# Binder design notes: an 83-residue minibinder against an Actinomycetes bacterium protein

The target is an unannotated protein from an Actinomycetes bacterium, and the sequence shown may be only one domain of it. The binder is a minibinder of 83 residues.

Target sequence: MIGLGFEPEPALRAIETFGGTERRFELHGERRGVKVYDDFAHHPTEVAAALAAARAVVGDGKLITVFQPHLYSRTRLMHKEFAQALSVSDQVVVLDIYAAREDPEPGVTGVMVSDSFENQAQVHYVPLWDDAPAVAASLAGEGDFIITMGCGDVYRMVPALLTALES

Starting design, the first incumbent: MSAKERLVMRRYRRVMRVLARRGIDPRDIKTVEVVFAKNGAVLLVFRLKKTGRQVIMNLKGADRRVGRRVLRLARARVRRANQ

The predicted pose of the binder on its target:
Amino acid sequence: MIGLGFEPEPALRAIETFGGTERRFELHGERRGVKVYDDFAHHPTEVAAALAAARAVVGDGKLITVFQPHLYSRTRLMHKEFAQALSVSDQVVVLDIYAAREDPEPGVTGVMVSDSFENQAQVHYVPLWDDAPAVAASLAGEGDFIITMGCGDVYRMVPALLTALES
Amino acid sequence: MSAKERLVMRRYRRVMRVLARRGIDPRDIKTVEVVFAKNGAVLLVFRLKKTGRQVIMNLKGADRRVGRRVLRLARARVRRANQ
């Protein structure tokens, strides 16, 4: 049964996932009192663990998560679990899926994650990657965190987020 | 056509293309709004009838006047779809 306990042990799974490297709730900058973090989490358990840590640190501020689902297959199988884990955030910007090497699947988009939120006022589907920095920045104010989340290329958005917060 | 008129049409066509590519039928759109964010972004926000889902796109390069013009075009398209 070794290994079958990973799901009930979020701390162990988080250690295995991050490997002790960069992109572990990593601060990249602050503009107008908004801190911008990045986290490599790409499985619902990892997302839940990362956001629990962020909630403990943010204090009275809002958590705004920019989530890039990874793989069509994972999104199709786990979109409800992702939404549940992401719901710890005050606001969520959901991007389209990072395909990696998978071919697109008809009907499988970031919409599956965003539609799975119980509170639709909490979630914003932003189909174009390049539009997300302006959207996320518009949701944030002094004391808030913006966290990019996923193992695709969402981390590359951090400079654009910092620029959008300065405008 | 002026530079601003070209920008209006480019942003409107991009918005419509993105909605179509995502399978979003104008008949399922409940409302269209424009948001003028403090950071200067001009955001077009669609709310869907069936789910209440918000679909948001940035009208890059738009000022308030361009944003309102794109909004009017999008609203007209939605009204036509529901006739």
């Amino acid at each position: 049964m070794i290994g079958l306990g990973f799901e009930p042990e979020p701390a162990l799974r988080a250690i295995e996932t991050f490997g002790g490297t960069e992109r572990r709730f990593e601060l990249h900058g602050e503009r107008r009192g908004v801190k911008v973090y990045d986290d490599f989490a790409h499985h619902p358990t990892e997302v839940a663990a990362a956001l629990a840590a962020a909630r403990a640190v943010v204090g009275d501020g809002k958590l705004i998560t920019v989530f890039q689902p990874h793989l069509y297959s994972r999104t199709r199988l786990m979109h409800k679990e992702f939404a549940q884990a992401l719901s710890v955030s005050d606001q969520v910007v959901v991007l389209d899926i990072y395909a990696a090497r998978e071919d697109p699947e008809p009907g499988v988009t970031g919409v599956m994650v965003s539609d799975s939120f119980e509170n639709q006022a909490q979630v914003h589907y932003v189909p174009l990657w390049d539009d997300a920095p302006a959207v996320a920045a518009s949701l944030a104010g002094e004391g808030d965190f913006i966290i990019t989340m996923g193992c695709g290329d969402v981390y590359r958005m951090v400079p654009a987020l910092l620029t959008a917060l300065e405008s | 056509m002026s530079a601003k008129e070209r920008l209006v049409m480019r942003r409107y066509r991009r918005v419509m293309r993105v909605l179509a590519r995502r399978g979003i039928d104008p008949r399922d759109i409940k409302t269209v709004e424009v948001v003028f964010a403090k950071n200067g972004a001009v955001l077009l926000v669609f709310r869907l009838k069936k789910t209440g889902r918000q679909v948001i796109m940035n009208l890059k390069g738009a000022d308030r006047r361009v944003g309102r013009r794109v909004l009017r075009l999008a609203r007209a398209r939605v009204r036509r779809a529901n006739q």

The starting design sits on the target with its first helix, two strands and the loops around them. From the helix, V18 rests on P127 and L128 of the target, R14 forms a salt bridge with D131, and R22 reaches D96, Y125 and P127. The third strand runs beside target strand residues H124 and Y125: Q54 and I56 both share backbone hydrogen bonds with Y125, and V55 covers Y125 and P127. L43, on the second strand, lies against V135. At one edge, T51 and R53 meet D115; at the other, N58 and K60 meet D131 and D130. The target surface is therefore mixed, with greasy patches ringed by acidic residues.

All structures here are computed models, and whether each substitution strengthens or weakens binding is likewise a computed prediction that no experiment has checked.

## 1. R22A

This mutant replaces R22, on the binder's first helix, with alanine. In the incumbent, R22 forms a salt bridge with D96, hydrogen bonds to Y125 and to the backbone of P127, and lies against D96 and P127.

Record for R22A. Predicted outcome: loss of affinity. The incumbent stays. The model settles on no reliable placement for the mutant, so there are no new contacts to read. The likely reason is that alanine has neither the charge to answer D96 nor the length to reach its neighbors.

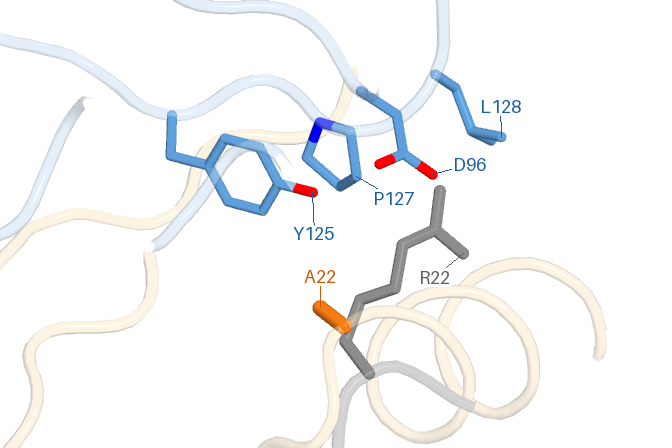
R22A in close-up, with the old side chain in gray, the new one in orange, and target residues D96, Y125, P127 and L128 in blue. Only one of the repeated predictions is pictured each time, with dashes for its possible hydrogen bonds; the discussion ignores those that don't recur across predictions.

## 2. R22H

The same helix position now takes histidine. The comparison is again with R22, its salt bridge to D96 and its hydrogen bonds to Y125 and the P127 backbone.

Tried R22H; binding to the target holds steady, per model, and the incumbent stays. H22 lies against D96, Y125 and P127 and keeps a hydrogen bond to Y125, but the salt bridge is gone. Elsewhere, the binder's R53 gives up its salt bridge with D115 and its contact with V111, and hydrogen-bonds instead to the backbones of S114, D115 and F117. Histidine is polar and large enough to keep part of the arginine's role, which probably helps explain the even result.

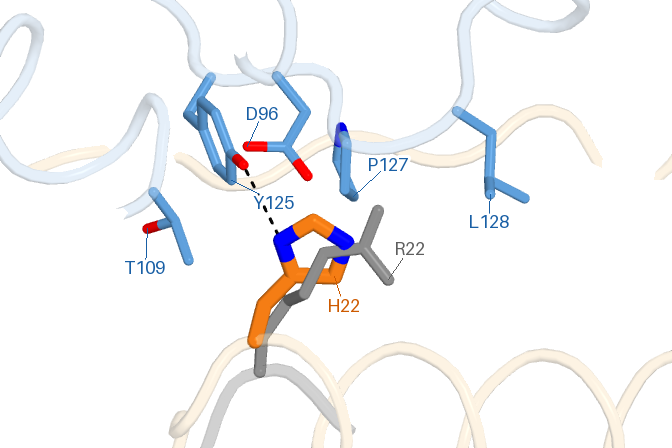
R22H in close-up, with target residues D96, T109, Y125, P127 and L128.

## 3. L43I

L43 is on the binder's second strand, where its side chain lies against V135 of the target. The substitution is isoleucine, equally greasy and the same size, but branched closer to the backbone.

Following L43I, predicted binding to the target is reduced, and the incumbent stays. No dependable pose emerges for the mutant. Since size and greasiness are unchanged, the difference in side-chain shape is the likeliest cause, though the contacts don't show how it acts.

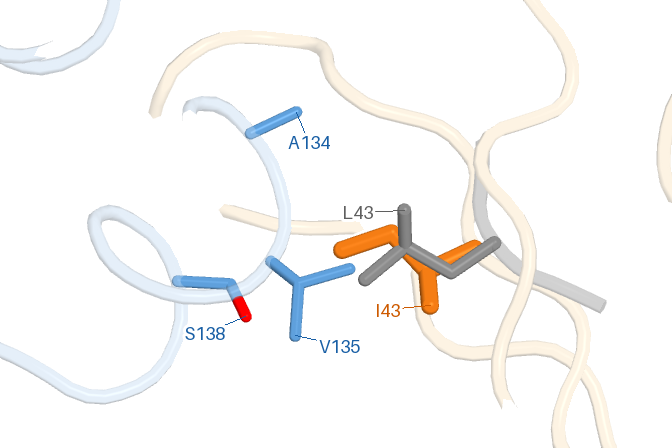
L43I in close-up, with target residues A134, V135 and S138.

## 4. A41W

A41 is also on the second strand, and makes only slight contact with A134 of the target. The substitution puts tryptophan, the largest side chain, in place of one of the smallest.

Record for A41W. Predicted outcome: loss of affinity. The incumbent stays. The model gives no trustworthy position for W41. A plausible reading is that the space beside A134 suits a small residue and a bulky ring crowds it.

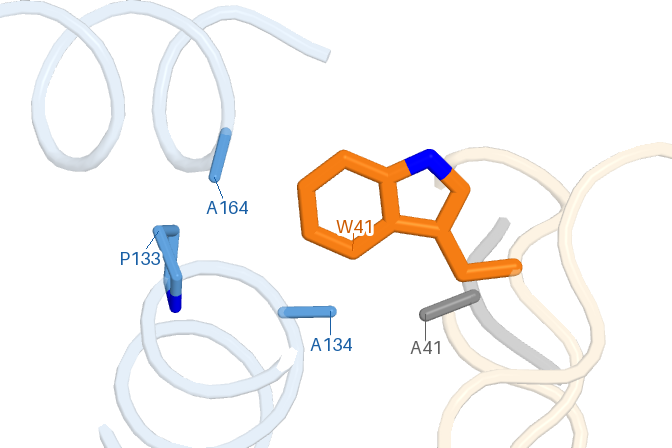
A41W in close-up, with target residues P133, A134 and A164.

## 5. G52F

G52 opens the binder's third strand and just grazes Q120 of the target. Here phenylalanine replaces it, adding a large aromatic ring where there was no side chain.

Tried G52F; binding to the target drops, per model. The incumbent stays. The mutant's interface can't be read with confidence. Size is the probable problem: a ring has to find room where glycine needed none.

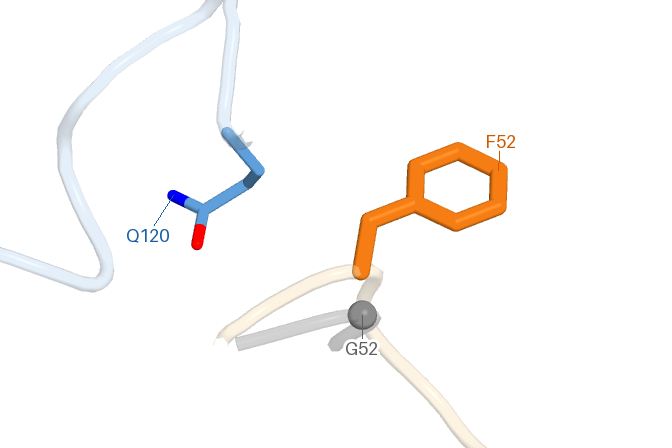
G52F in close-up, with target residue Q120.

## 6. Q54I

Q54 is on the third strand. Its side chain hydrogen-bonds to H124 of the target, while its backbone pairs with the backbone of Y125. The substitution is isoleucine, which is greasy and has no side-chain group able to hydrogen-bond.

Following Q54I, predicted binding to the target is reduced, so the incumbent stays. The model offers no firm pose for I54. The loss fits the removal of the hydrogen bond to H124, which isoleucine's side chain cannot replace.

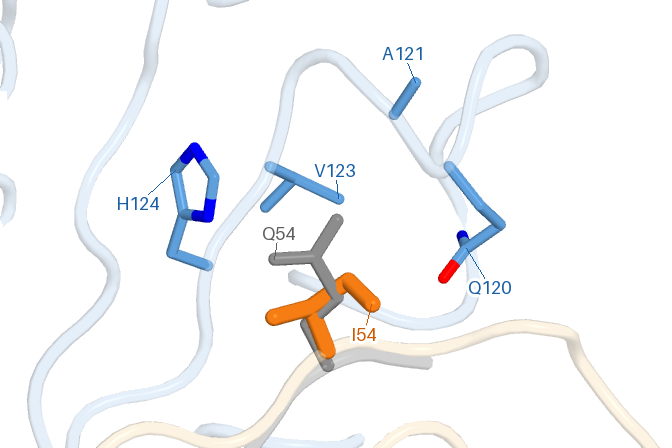
Q54I in close-up, with target residues Q120, A121, V123 and H124.

## 7. R21K

R21 is next to R22 on the first helix but has no lasting contact with the target. Lysine replaces it, keeping the positive charge.

Record for R21K. Predicted outcome: no change in affinity. The incumbent stays. K21 has no lasting contact with the target either; the one difference noted is that the binder's R53 now also touches Y125. Swapping one positive residue for another away from the contacts would be expected to matter little.

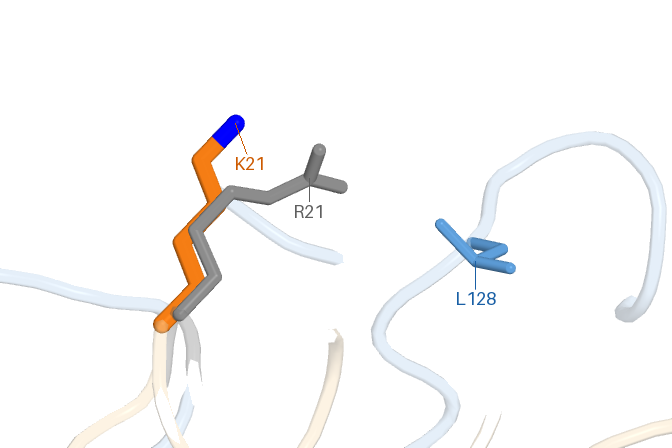
R21K in close-up, with target residue L128.

## 8. I56Y

I56, on the third strand, lies against H124 and V135 of the target, and its backbone pairs with that of Y125. The substitution is tyrosine, which is larger, aromatic and carries a hydroxyl group.

Tried I56Y; binding to the target drops, per model, and the incumbent stays. The predicted pose is too uncertain to give new contacts. Tyrosine's extra bulk may fit poorly in the space isoleucine fills against V135.

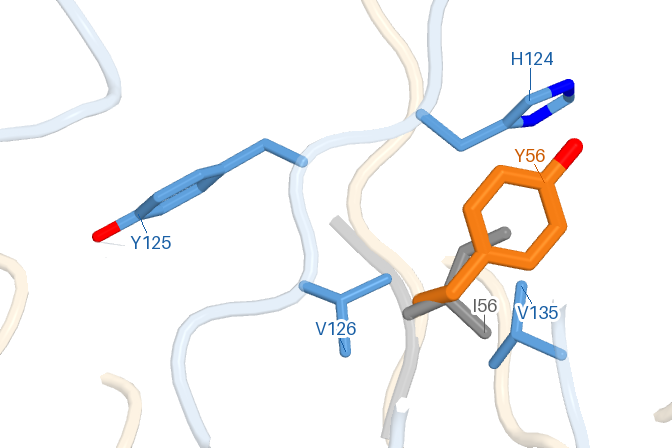
I56Y in close-up, the variant laid onto the earlier design's pose, with target residues H124, Y125, V126 and V135.

## 9. L48K

L48 is on the second strand and has no lasting contact with the target. The substitution exchanges this greasy residue for a long, positively charged lysine.

Following L48K, predicted binding to the target is enhanced, and this mutant becomes the incumbent. K48 forms a salt bridge with D115. The binder's R53 drops its own salt bridge with D115 and its contact with V111, and now touches S114 and hydrogen-bonds to the backbones of S114 and F117. The gain probably reflects the new positive charge facing acidic D115, although R53's shift happens alongside it.

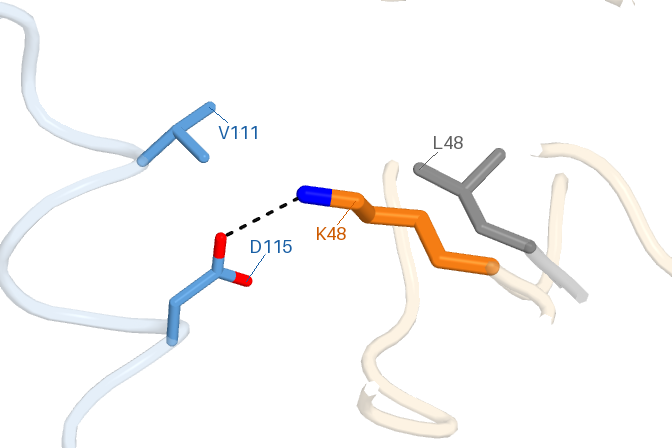
L48K in close-up, with target residues V111 and D115.

## 10. I24Q

This mutant, like those that follow, is built on the design carrying K48. I24 is in the loop after the first helix and makes only light contact with V111 and Y125 of the target. Glutamine replaces it, trading a greasy side chain for a polar one.

Record for I24Q. Predicted outcome: large loss of affinity. The incumbent stays. No usable pose comes out for Q24. A polar group probably suits this spot less well than a greasy one, but such light contacts don't account for so large a drop.

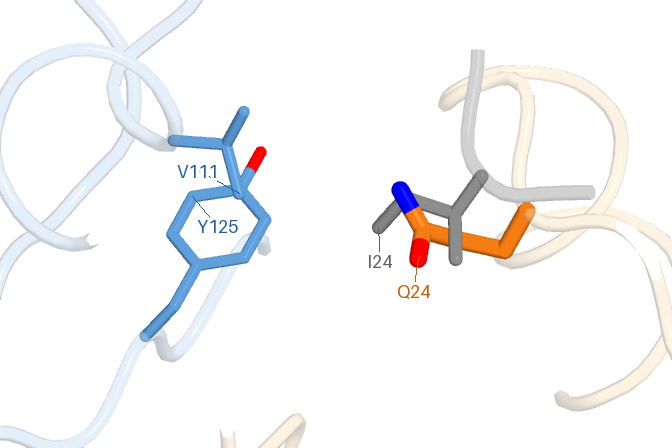
I24Q in close-up, with target residues V111 and Y125.

## 11. K48H

K48 holds the salt bridge with D115. The substitution is histidine, which is shorter and only partly charged near neutral pH.

Tried K48H; binding to the target drops sharply, per model, and K48 stays in the incumbent. The model can't place the mutant with confidence. Histidine's weaker charge and shorter reach make it a poorer partner for D115, which is the likely reason.

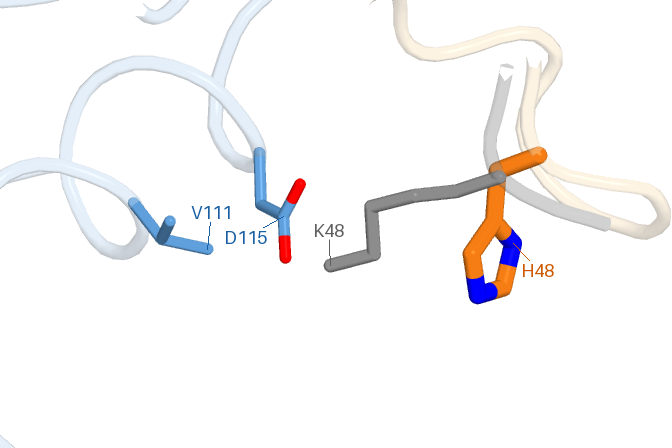
K48H in close-up, with target residues V111 and D115.

## 12. R22K

In the current incumbent, R22 keeps its salt bridge with D96 and its hydrogen bond to the P127 backbone, and lies against D96, Y125 and P127. Lysine takes its place.

Following R22K, predicted binding to the target is unaltered, and the incumbent stays. K22 keeps the salt bridge and its contact with D96 and P127, but loses the contact with Y125 and the hydrogen bond to P127. The binder's N39 also comes to rest on S167. The retained positive charge near D96 plausibly offsets what is lost.

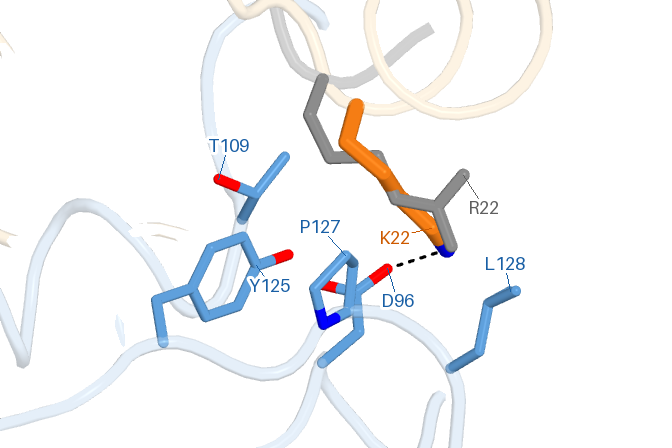
R22K in close-up, with target residues D96, T109, Y125, P127 and L128.

## 13. Q54V

Q54 still hydrogen-bonds to H124 through its side chain and pairs with Y125 through its backbone. The substitution is valine, another greasy residue, smaller than isoleucine.

Record for Q54V. Predicted outcome: large loss of affinity. The incumbent stays. Again, no clear pose is available. As with Q54I, the side-chain hydrogen bond to H124 has no replacement, which is the likely common cause.

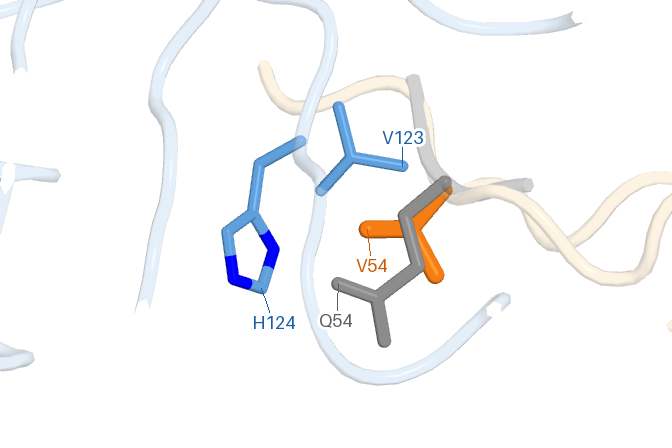
Q54V in close-up, with target residues V123 and H124.

## 14. N39L

N39 is in a binder loop, and in the incumbent its side chain hydrogen-bonds to the backbone of A134 on the target. Leucine replaces it, giving up polarity for a greasy side chain.

Tried N39L; binding to the target holds steady, per model, so the incumbent stays. L39 lies against R32, L165 and S167 of the target. The new packing probably makes up for the lost hydrogen bond.

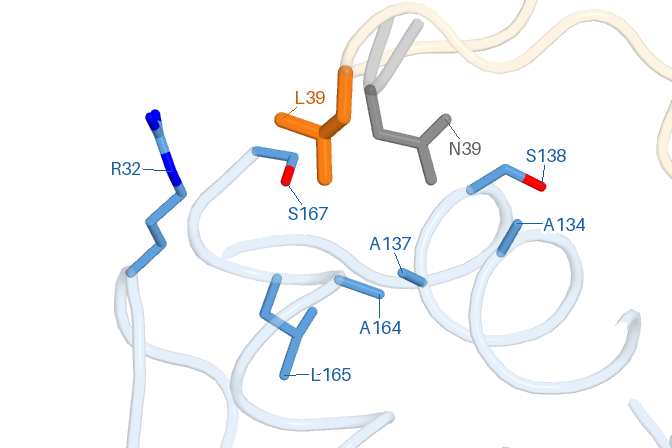
N39L in close-up, with target residues R32, A134, A137, S138, A164, L165 and S167.

## 15. R53T

R53, on the third strand, hydrogen-bonds to the backbones of S114 and F117 and lies against S114, D115 and Q120. The substitution is threonine, much shorter and uncharged but still able to hydrogen-bond.

Following R53T, predicted binding to the target is greatly enhanced, and the mutant becomes the incumbent. T53 hydrogen-bonds to D115 and Q120 through its side chain, and to Q120 through its backbone as well. The neighboring Q54 gains hydrogen bonds to the backbones of Q120 and V123. A compact polar side chain seems to suit this spot better than a long charged one, perhaps because K48 already answers D115.

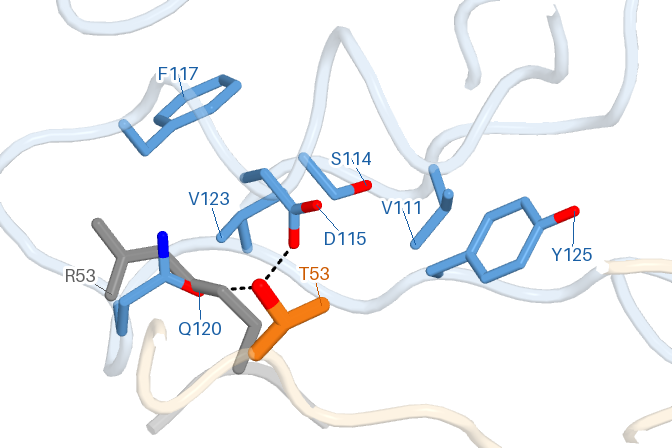
R53T in close-up, with target residues V111, S114, D115, F117, Q120, V123 and Y125.

## The final design

The overall best is the last incumbent, which differs from the starting design by L48K and R53T. Its predicted binding is far stronger than the start's, and its modelled interface is confident.

Final sequence: MSAKERLVMRRYRRVMRVLARRGIDPRDIKTVEVVFAKNGAVLLVFRKKKTGTQVIMNLKGADRRVGRRVLRLARARVRRANQ

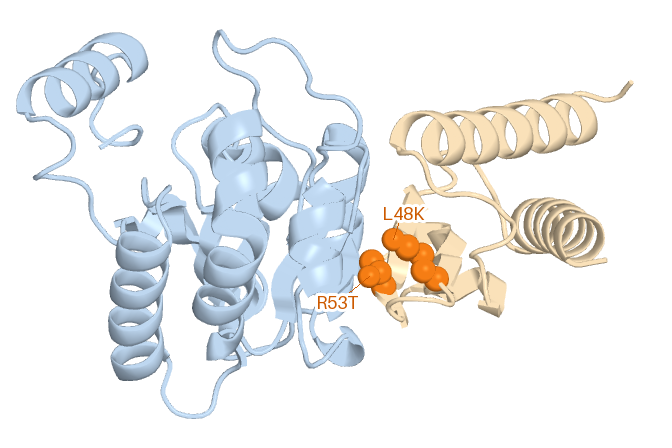
The whole final complex, target in pale blue and binder in pale orange, with the side chains that differ from the start as orange spheres.

## What this target wants from a binder

The predictions favor a third strand that pairs with Y125 and presents the right side chain at each position. Position 54 wants glutamine, which reaches H124; both greasy replacements lose. Position 56 favors isoleucine over tyrosine against H124 and V135, and position 43 favors leucine over isoleucine beside V135.

Around D115, the best arrangement is lysine at 48 with threonine at 53. Histidine is a poor stand-in for that lysine. R53T was tried only with K48 present, so its benefit without that lysine is unknown.

At position 22, near D96, Y125 and P127, arginine, lysine and histidine are predicted to do about equally well, while alanine loses. A side chain with polar reach matters there, and a full salt bridge seems not to be essential.

Small residues are favored at 41 and 52, where the large aromatics tried are costly. Isoleucine is worth keeping at 24, even though its visible contacts don't explain why. Positions 21 and 39 tolerated the one change tried at each. V18, T51, V55, N58 and K60 also line the final interface, but none was varied, so their importance is inferred from contacts alone.